The target is Tdi1 C-terminal domain-containing protein, a type VI secretion system immunity protein from Pseudomonadota; the sequence here may be a single domain of it. The site spans a stretch of strands and loops, a neighbouring helical patch and the C-terminal tail. The binder is an antibody Fv. All structures are computed models of target and binder, and all outcomes are predictions drawn from them rather than measurements.

Target: MTTLTWSDIFIDASLLDTSGLLANWPKTMTGKMRALGCSAFGDLYFERQNGHIERLDLLEGGTHIIASDIEEFQIMMNSPEWQETNLLTEGMCLLKEKGVERGANQFYGFAPHPAFVGRIDWANAIALDANVWHSICAQILDGNE

Starting binder: VH: DVQLQESGPSLVKPSQTLSLTCSVTGDRKVPPNLSWIRKFPGNRLEYMGYVGSLGKTYYNPSLKSRISITRDTSKNQYYLDLNSVTTEDTATYYCANRELEYWGQGTLVTVSA VL: DIVLTQSPATLSVTPGNSVSLSCRASQSKSIVIHWYQQKSHESPRLLIKYPDELMSGIPSRFSGSGSGTDFTLSINSVETEDFGMYFCQQEFLGRLTFGGGTKLEIK

Predicted structure:
């Protein structure tokens, strides 16, 4: 059994160049927001001025309201079911078992991007520079309405 | 530009399954995330649900036991199935992207004995 | 679910006059409201994304305002092409709901 730590599955915003990541998404990421962190796959979690917590989806595009406030978000993050749904923890275990590792400024990405395949294919997972992965995703998804 | 077009039967009998197709045409890098919406007589709109480009679905809880939204990415087609219909399901049915920014023309479905 | 109450249900106006359409949310927490127009025999059209982003191709006489639970769509100098139904719409935690609509008609 592969054991995951919190730092394996969620990267605090203080450890990322969030301004640089956001710059890739001029059509999707508008308005004022405060970055909270990213999944290991680069999905960005952020707080709006109204207190909603939203997620930028690097695989399907767009943003989703996922919690009504930061307190609710923090409770949800401790749920294994939420972690699997949002942070892809079962796939993370597969990647660690296969020795696919990421560095501090990297996300797990996919080549080809899952939107071209119609599913996540874990055999296609690779570690990529965080900004490079966001750039690839945004070129596919930002403005794909 | 992307265009959406609903198709399917205009008349369905009570207790049957209402089945509709949304066809997507136009230039896109990837298949859209696709929503279904209906408008009842009397101009009330109801969001029914969506299916994402990776197959993830969301269904309106009021319909959850009866609704299925699926896709065939090779055909650029999306499907709505609504089981066990009653006359209360008479409506104009629309497909749209998940953000509801572009819509099909709609198709009227009447549920009548 | 969040209930959106639109008022008035019907608004009669002479072209050239200005109007305001109201959308009130059942919850006092922060709400994101979008506005749609639907003319007879047409599909709904997105006019304004919250807070006040006017969509491309929508005349500048349309504007949105409001916060909290009270939101307003304003139409400056109504034109004959503006008559039809107007809906507000919100999304919260994957649940999308529409208001009951306001019918804008010629006086």
């Amino acid at each position: 059994m592969t054991t995951l730590t919190w730092s394996d599955i969620f990267i605090d915003a203080s450890l990322l160049d969030t301004s640089g990541l956001l710059a890739n998404w001029p059509k999707t990421m508008t308005g004022k927001m405060r970055a909270l962190g990213c999944s290991a796959f680069g999905d960005l979690y952020f707080e709006r001025q109204n207190g909603h917590i939203e997620r930028l989806d690097l695989l399907e595009g767009g943003t989703h309201i996922i919690a009504s406030d930061i307190e609710e978000f923090q409770i949800m993050m401790n749920s294994p079911e939420w972690q699997e749904t949002n942070l892809l923890t079962e796939g993370m275990c597969l990647l660690k078992e296969k020795g696919v590792e990421r560095g501090a400024n990297q996300f797990y990405g996919f080549a080809p991007h899952p939107a071209f395949v119609g599913r996540i294919d874990w055999a296609n997972a690779i570690a990529l520079d965080a900004n490079v992965w966001h750039s690839i995703c945004a070129q596919i998804l930002d403005g794909n309405e | 530009d992307v265009q959406l077009q609903e198709s399917g039967p205009s008349l369905v009998k009570p207790s049957q399954t209402l089945s509709l197709t949304c066809s997507v045409t136009g230039d896109r890098k990837v298949p859209p995330n696709l929503s279904w919406i209906r408008k009842f007589p009397g101009n009330r709109l109801e969001y029914m649900g969506y299916v994402g480009s990776l197959g993830k679905t969301y269904y309106n809880p009021s319909l959850k036991s009866r609704i299925s939204i699926t896709r065939d990415t090779s055909k650029n087609q999306y499907y709505l199935d609504l089981n066990s219909v009653t006359t209360e399901d008479t409506a104009t049915y629309y497909c749209a992207n998940r953000e509801l920014e572009y819509w099909g023309q709609g198709t009227l479905v009447t549920v009548s004995a | 679910d969040i209930v959106l109450t639109q008022s008035p249900a019907t608004l009669s106006v002479t072209p050239g006059n200005s109007v305001s359409l109201s959308c009130r949310a059942s919850q006092s927490k922060s709400i994101v409201i979008h506005w749609y127009q639907q003319k007879s025999h047409e599909s709904p059209r997105l006019l304004i994304k919250y807070p006040d982003e006017l969509m491309s191709g929508i005349p500048s006489r349309f504007s949105g305002s409001g916060s909290g639970t009270d939101f307003t769509l304003s139409i400056n100098s109504v034109e004959t092409e503006d008559f039809g139904m107007y809906f507000c719409q919100q999304e919260f935690l994957g649940r999308l709901t529409f208001g009951g609509g306001t019918k804008l008609e010629i006086k």

Numbering is sequential along each chain, not by an antibody scheme. Binder residues are marked VH or VL, and unmarked residues are the target's. At the start, VH faces the E60 loop, H64, the hydrophobic A115, F116 and I140, and the tail at N144 and E145. VL faces N50, H52 and I65 through S68. Each round makes replacements in the best design so far, called the parent sequence.

Round 1 makes VH G52N, L54K and G55S in CDR-H2. Both glycines only graze E60, while VH L54 rests against L59, E60, P114 and R119 and hydrogen-bonds to E60 through its backbone. The resulting binder is predicted to grip the target far less firmly, and the parent sequence stays. The model cannot place it reliably, so there are no new contacts to read. A lysine may sit badly in a partly hydrophobic spot beside R119, or the loop may need its glycines; the round cannot separate these.

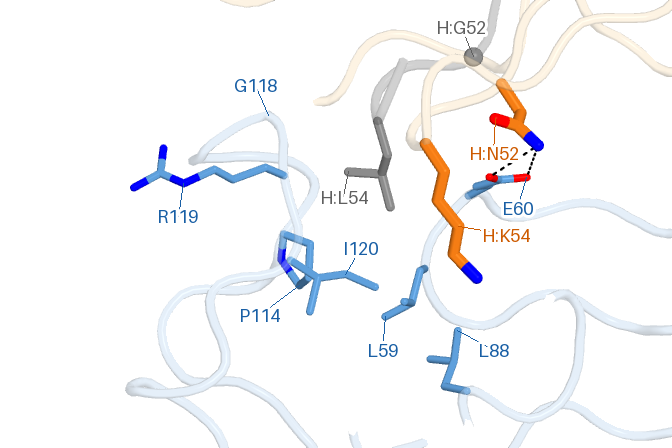
VH L54K and G52N with target L59, E60, P114 and R119, showing old side chains in gray, new ones in orange and target residues in blue. Here and below, any dashes link polar atoms that lie close in one sampled model; the text follows the consensus of the predictions, so the two can differ.

Round 2 makes VL L93M in CDR-L3, where the leucine lies against I65 and I66. Predicted affinity is essentially unaltered, and the replacement is not kept. Methionine retains the I66 contact, suggesting that one flexible hydrophobic side chain serves about as well as another here.

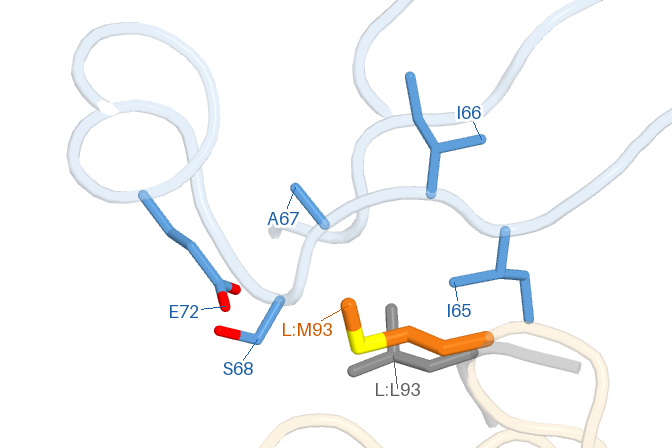
VL L93M with target I65, I66 and E72.

Round 3 combines VH Y50N, VH S53N and VL G94V. Of the old residues, only VH S53 has a lasting contact, a backbone hydrogen bond to E60. The set underperforms the parent sequence in the prediction and is dropped. VH N53 merely brushes L59, E60, G118 and L141, and the other new residues find no stable partner. VH positions 53 and 54 both lose their backbone bonds to E60, a likely cost, though no single replacement can be blamed.

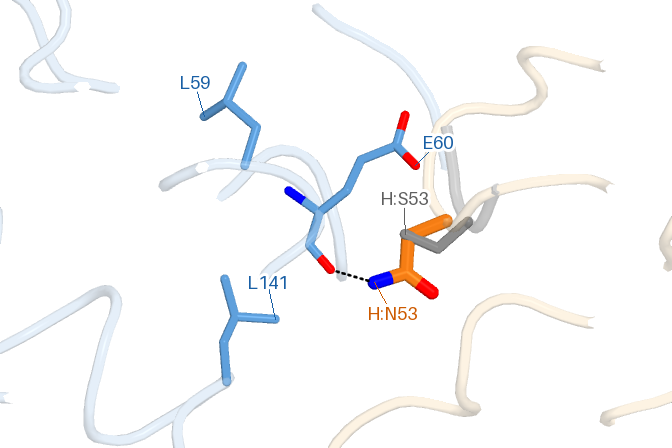
VH S53N with target L59, E60 and L141.

Round 4 makes VL L93Y, again replacing the leucine against I65 and I66. Predicted binding is about steady, so the leucine stays. Tyrosine lies against I66 and A67 and hydrogen-bonds to E72. The position evidently has room for a ring, but this neutral hydrogen bond brings no clear gain.

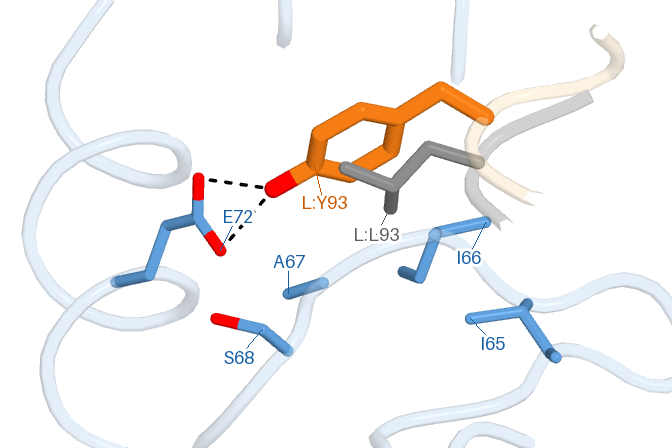
VL L93Y with target I66, A67 and E72.

Round 5 makes VH V30F, VH N33D and VL F92L. VH V30 nestles against A115, F116 and I140, VH N33 hydrogen-bonds to the E60 backbone, and VL F92 contacts H52 and S68. This binder is expected to hold the target far less firmly and is set aside. No trustworthy bound arrangement emerges. Phenylalanine may crowd the valine's patch, aspartate may be repelled by E60, and leucine may cover less surface than the ring it replaces, but none is tested separately.

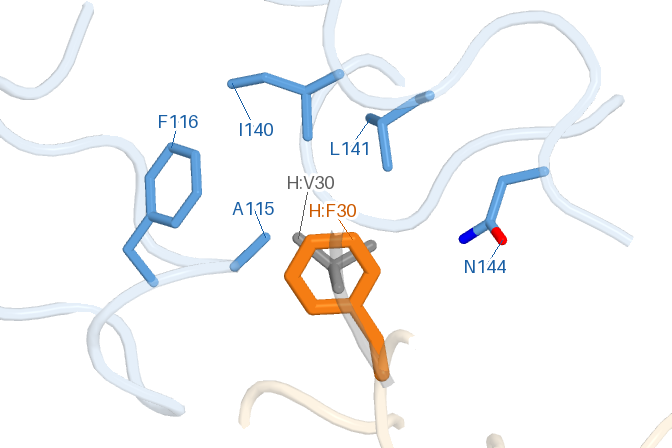
VH V30F with target A115, F116 and I140.

Round 6 makes VL L93K, at the same leucine beside I65 and I66. Predicted affinity improves, and this becomes the parent sequence. The lysine keeps contact with I66, forms a salt bridge with E72, and pairs its backbone with that of I65. Lysine offers a hydrocarbon stem with a charged tip, which plausibly suits a hydrophobic strand with an acid nearby, although the gain could also come from the backbone pairing.

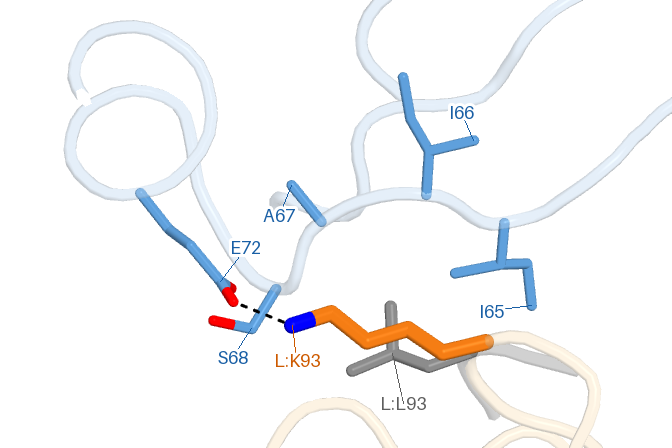
VL L93K with target I65, I66 and E72.

Round 7 makes VH Y102F in CDR-H3, where the tyrosine leans on E145. In the prediction it roughly matches the parent sequence, which is retained. Phenylalanine makes the same contact, so the hydroxyl appears to contribute little.

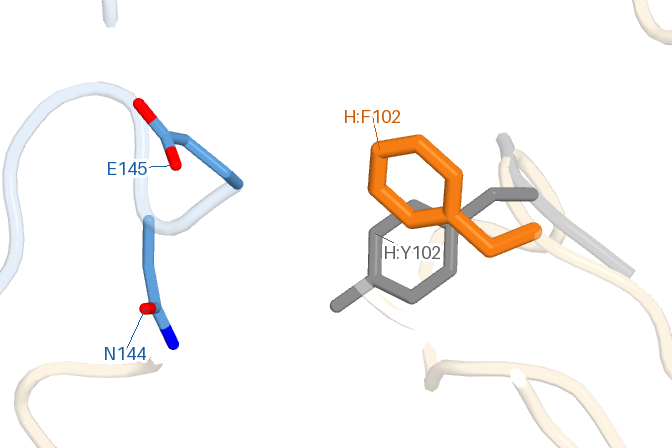
VH Y102F with target N144 and E145.

Round 8 makes VL G94Y in CDR-L3, where the glycine has no lasting contact with the target. Computed binding is higher, and the replacement is carried forward. The tyrosine lies against H64 and hydrogen-bonds to R55. Elsewhere, VL K29 gains a hydrogen bond to S68 and VL V32 meets I65, while VL F92 leaves H52. A long aromatic side chain with a polar tip seems to reach surface that neither glycine nor the valine of round 3 engages.

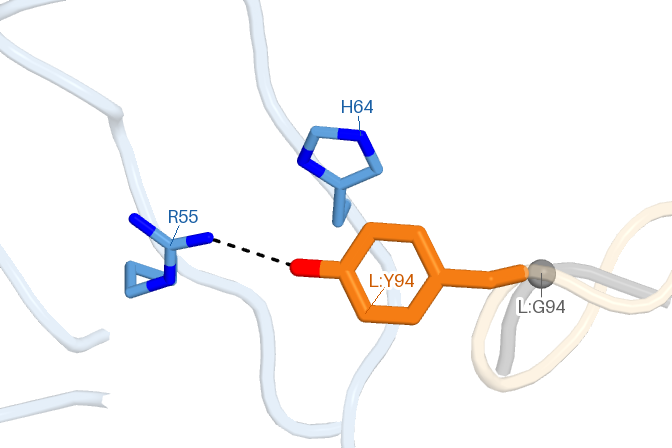
VL G94Y with target R55 and H64.

Round 9 makes VH K29L, N33K and S53L. At this stage VH K29 only skims F116 and Q139, VH N33 hydrogen-bonds to the E60 backbone, and VH S53 bonds to E60 through its own backbone. The new binder is predicted to grip more firmly and becomes the parent sequence. VH L29 settles against F116 and I140. VH K33 hydrogen-bonds to the backbones of E60 and G61, and VH L53 keeps its backbone bond; both also press against E60. Leucine on a hydrophobic patch and lysine by an acidic loop are sensible matches, but the credit belongs to the set.

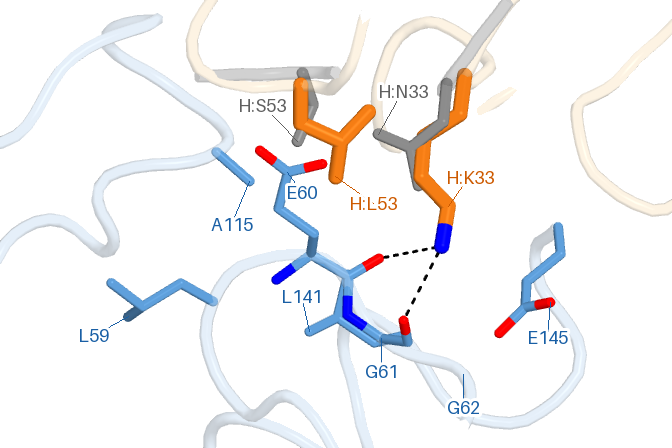
VH S53L and N33K with target L59, E60 and G61.

Round 10 makes VL K29L, V32K and P51A. In CDR-L1, VL K29 touches and hydrogen-bonds to S68, and VL V32 rests on I65; VL P51 in CDR-L2 has no persistent contact. Predicted affinity is about unaltered, and the set is not adopted. VL K32 keeps I65 and adds a salt bridge with E54 and hydrogen bonds to T63. However, VL L29 gives up S68 and only grazes N50 and H52, VL S30 loses its backbone bond to H52, and VL A51 has no stable partner. Gains and losses may simply cancel.

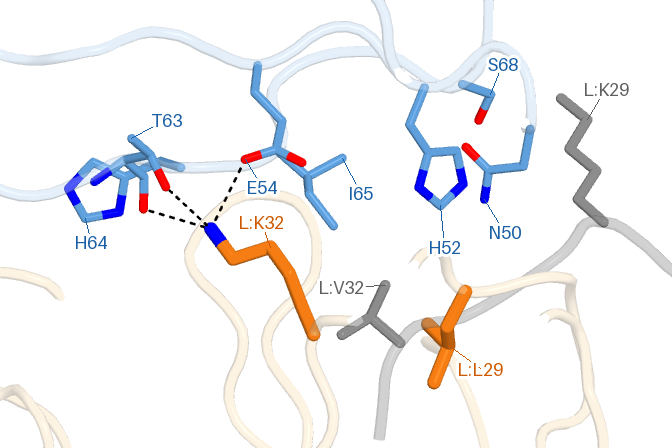
VL V32K and K29L with target E54, T63, I65 and S68.

Round 11 makes VH R28L in CDR-H1, where the arginine lies against N144 and hydrogen-bonds to its backbone. The variant is predicted to be about level with the parent sequence, so arginine stays. Leucine hardly reaches N144, which suggests that this contact carries little weight.

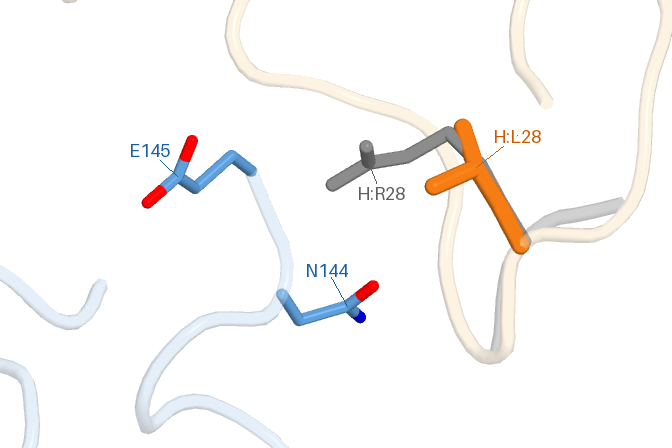
VH R28L with target N144 and E145.

Round 12 makes VL K29R, replacing the lysine that touches and hydrogen-bonds to S68. Modelled binding is roughly steady, and the parent sequence is unchanged. Arginine stays against S68 without the hydrogen bond, so that bond is probably dispensable.

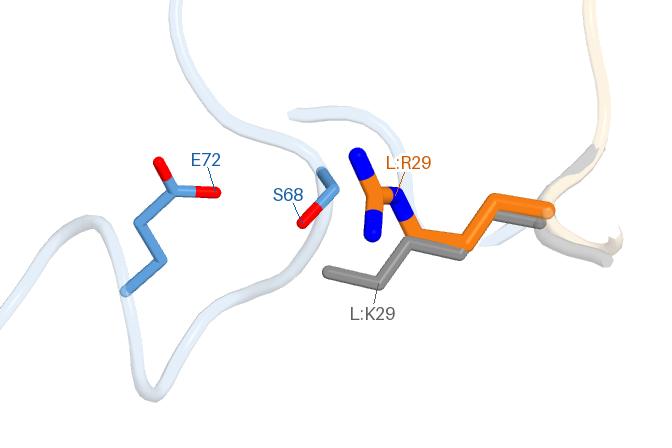
VL K29R with target S68 and E72.

Round 13 combines VH E99G with VL K29L and V32K. VH E99 in CDR-H3 sits against E145, bringing like charges together, while VL K29 contacts S68 and VL V32 contacts I65. This binder is predicted to hold the target more firmly and becomes the parent sequence. VH G99 and R98 now form backbone hydrogen bonds with the backbone of E145, which also meets VH N97 and makes a salt bridge with VH K33. VL K32 engages T63 and I65, and VL L29 just brushes N50. Lost are the contacts of VH Y102 with E145 and the bonds from VH R28 to N144 and VL S30 to H52. Since the same VL replacements give no net gain in round 10, alongside VL P51A, the likeliest cause is VH E99G, which removes a repulsion and may make room for the tail. It is not tested alone.

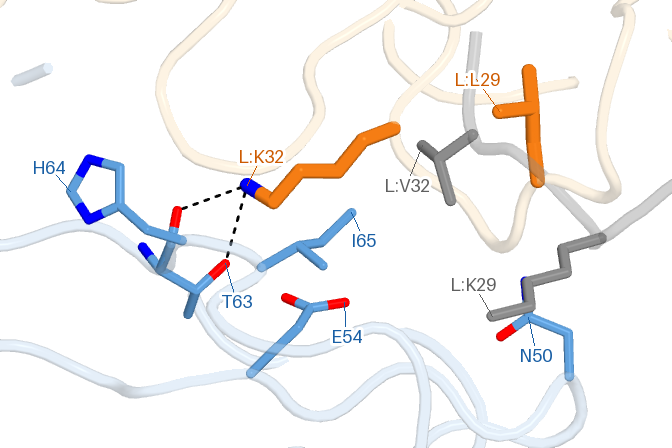
VL V32K and K29L with target N50, T63 and I65, the old binder overlaid on the new pose.

Round 14 makes VH L29T, K33Y and R98H. VH L29 covers F116 and I140, VH K33 links E60, G61 and E145, and VH R98 pairs its backbone with E145. Predicted affinity is severely compromised, and the set is discarded. None of the new residues holds a stable contact. VH V30 also loses A115, VH N97 loses E145, and VL K32 no longer lies against T63. Removing hydrophobic cover and positive charge together probably loosens the VH side of the interface, though the individual shares are unknown.

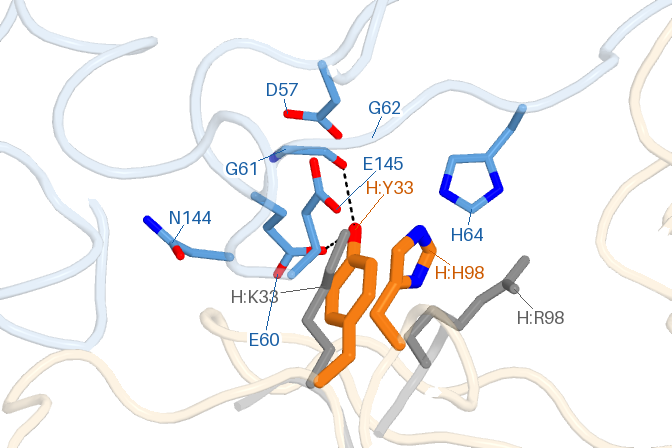
VH K33Y and R98H with target E60, G61, H64 and E145.

Round 15 makes VL K93L. The lysine contacts I66 and A67, forms a salt bridge with E72 and pairs its backbone with I65. The variant about matches the parent sequence in the prediction, and lysine is retained. Leucine loses the salt bridge but keeps the backbone pairing and lies against I65, I66 and A67. The salt bridge therefore seems unnecessary in this background, and the gain in round 6 may owe more to how the backbone sits.

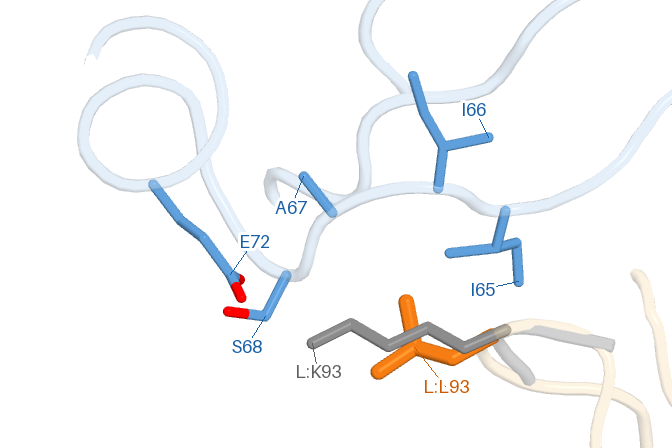
VL K93L with target I65, I66, A67 and E72.

The best design overall comes from round 13. It carries VH K29L, N33K, S53L and E99G, with VL K29L, V32K, L93K and G94Y. Its interface is modelled with confidence, and it is predicted to bind far better than the starting binder.

Final binder: VH: DVQLQESGPSLVKPSQTLSLTCSVTGDRLVPPKLSWIRKFPGNRLEYMGYVGLLGKTYYNPSLKSRISITRDTSKNQYYLDLNSVTTEDTATYYCANRGLEYWGQGTLVTVSA VL: DIVLTQSPATLSVTPGNSVSLSCRASQSLSIKIHWYQQKSHESPRLLIKYPDELMSGIPSRFSGSGSGTDFTLSINSVETEDFGMYFCQQEFKYRLTFGGGTKLEIK

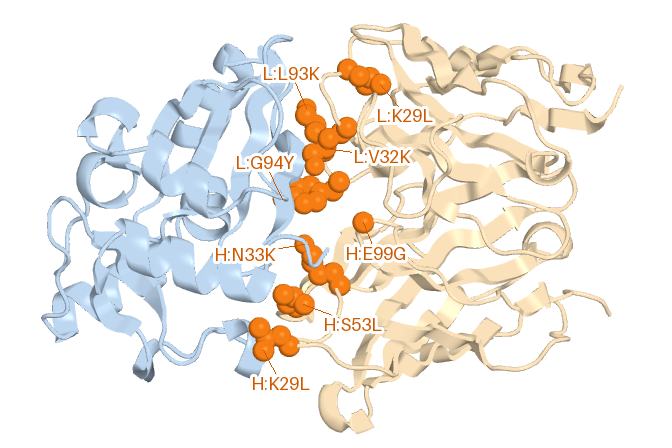
The whole final complex, with the target in pale blue, the binder in pale orange and side chains that differ from the start as orange spheres.

On the VH side, the predictions favor aliphatic side chains at VH 29 and 30 against A115, F116 and I140, and leucines at VH 53 and 54 with their backbone bonds to E60 intact. Around the acidic E60 and E145, they favor lysine at VH 33 and glycine at VH 99, with the CDR-H3 backbone free to pair with the tail. Most of these preferences rest on grouped replacements.

On the VL side, the clearest predicted preference is tyrosine at VL 94, reaching R55 and H64. VL 93 does well with lysine or, once its backbone pairs with I65, leucine. VL F92 and K32 add contacts around I65, while VH 28, VH 102 and VL 29 tolerate the alternatives tried. The predictions argue against acids near E60 or E145 and against disturbing the CDR-H2 backbone. Charge at VH 54, bulk at VH 30, and loss of VH L29, K33 and R98 also call for caution, since each appears in a set predicted to bind far worse.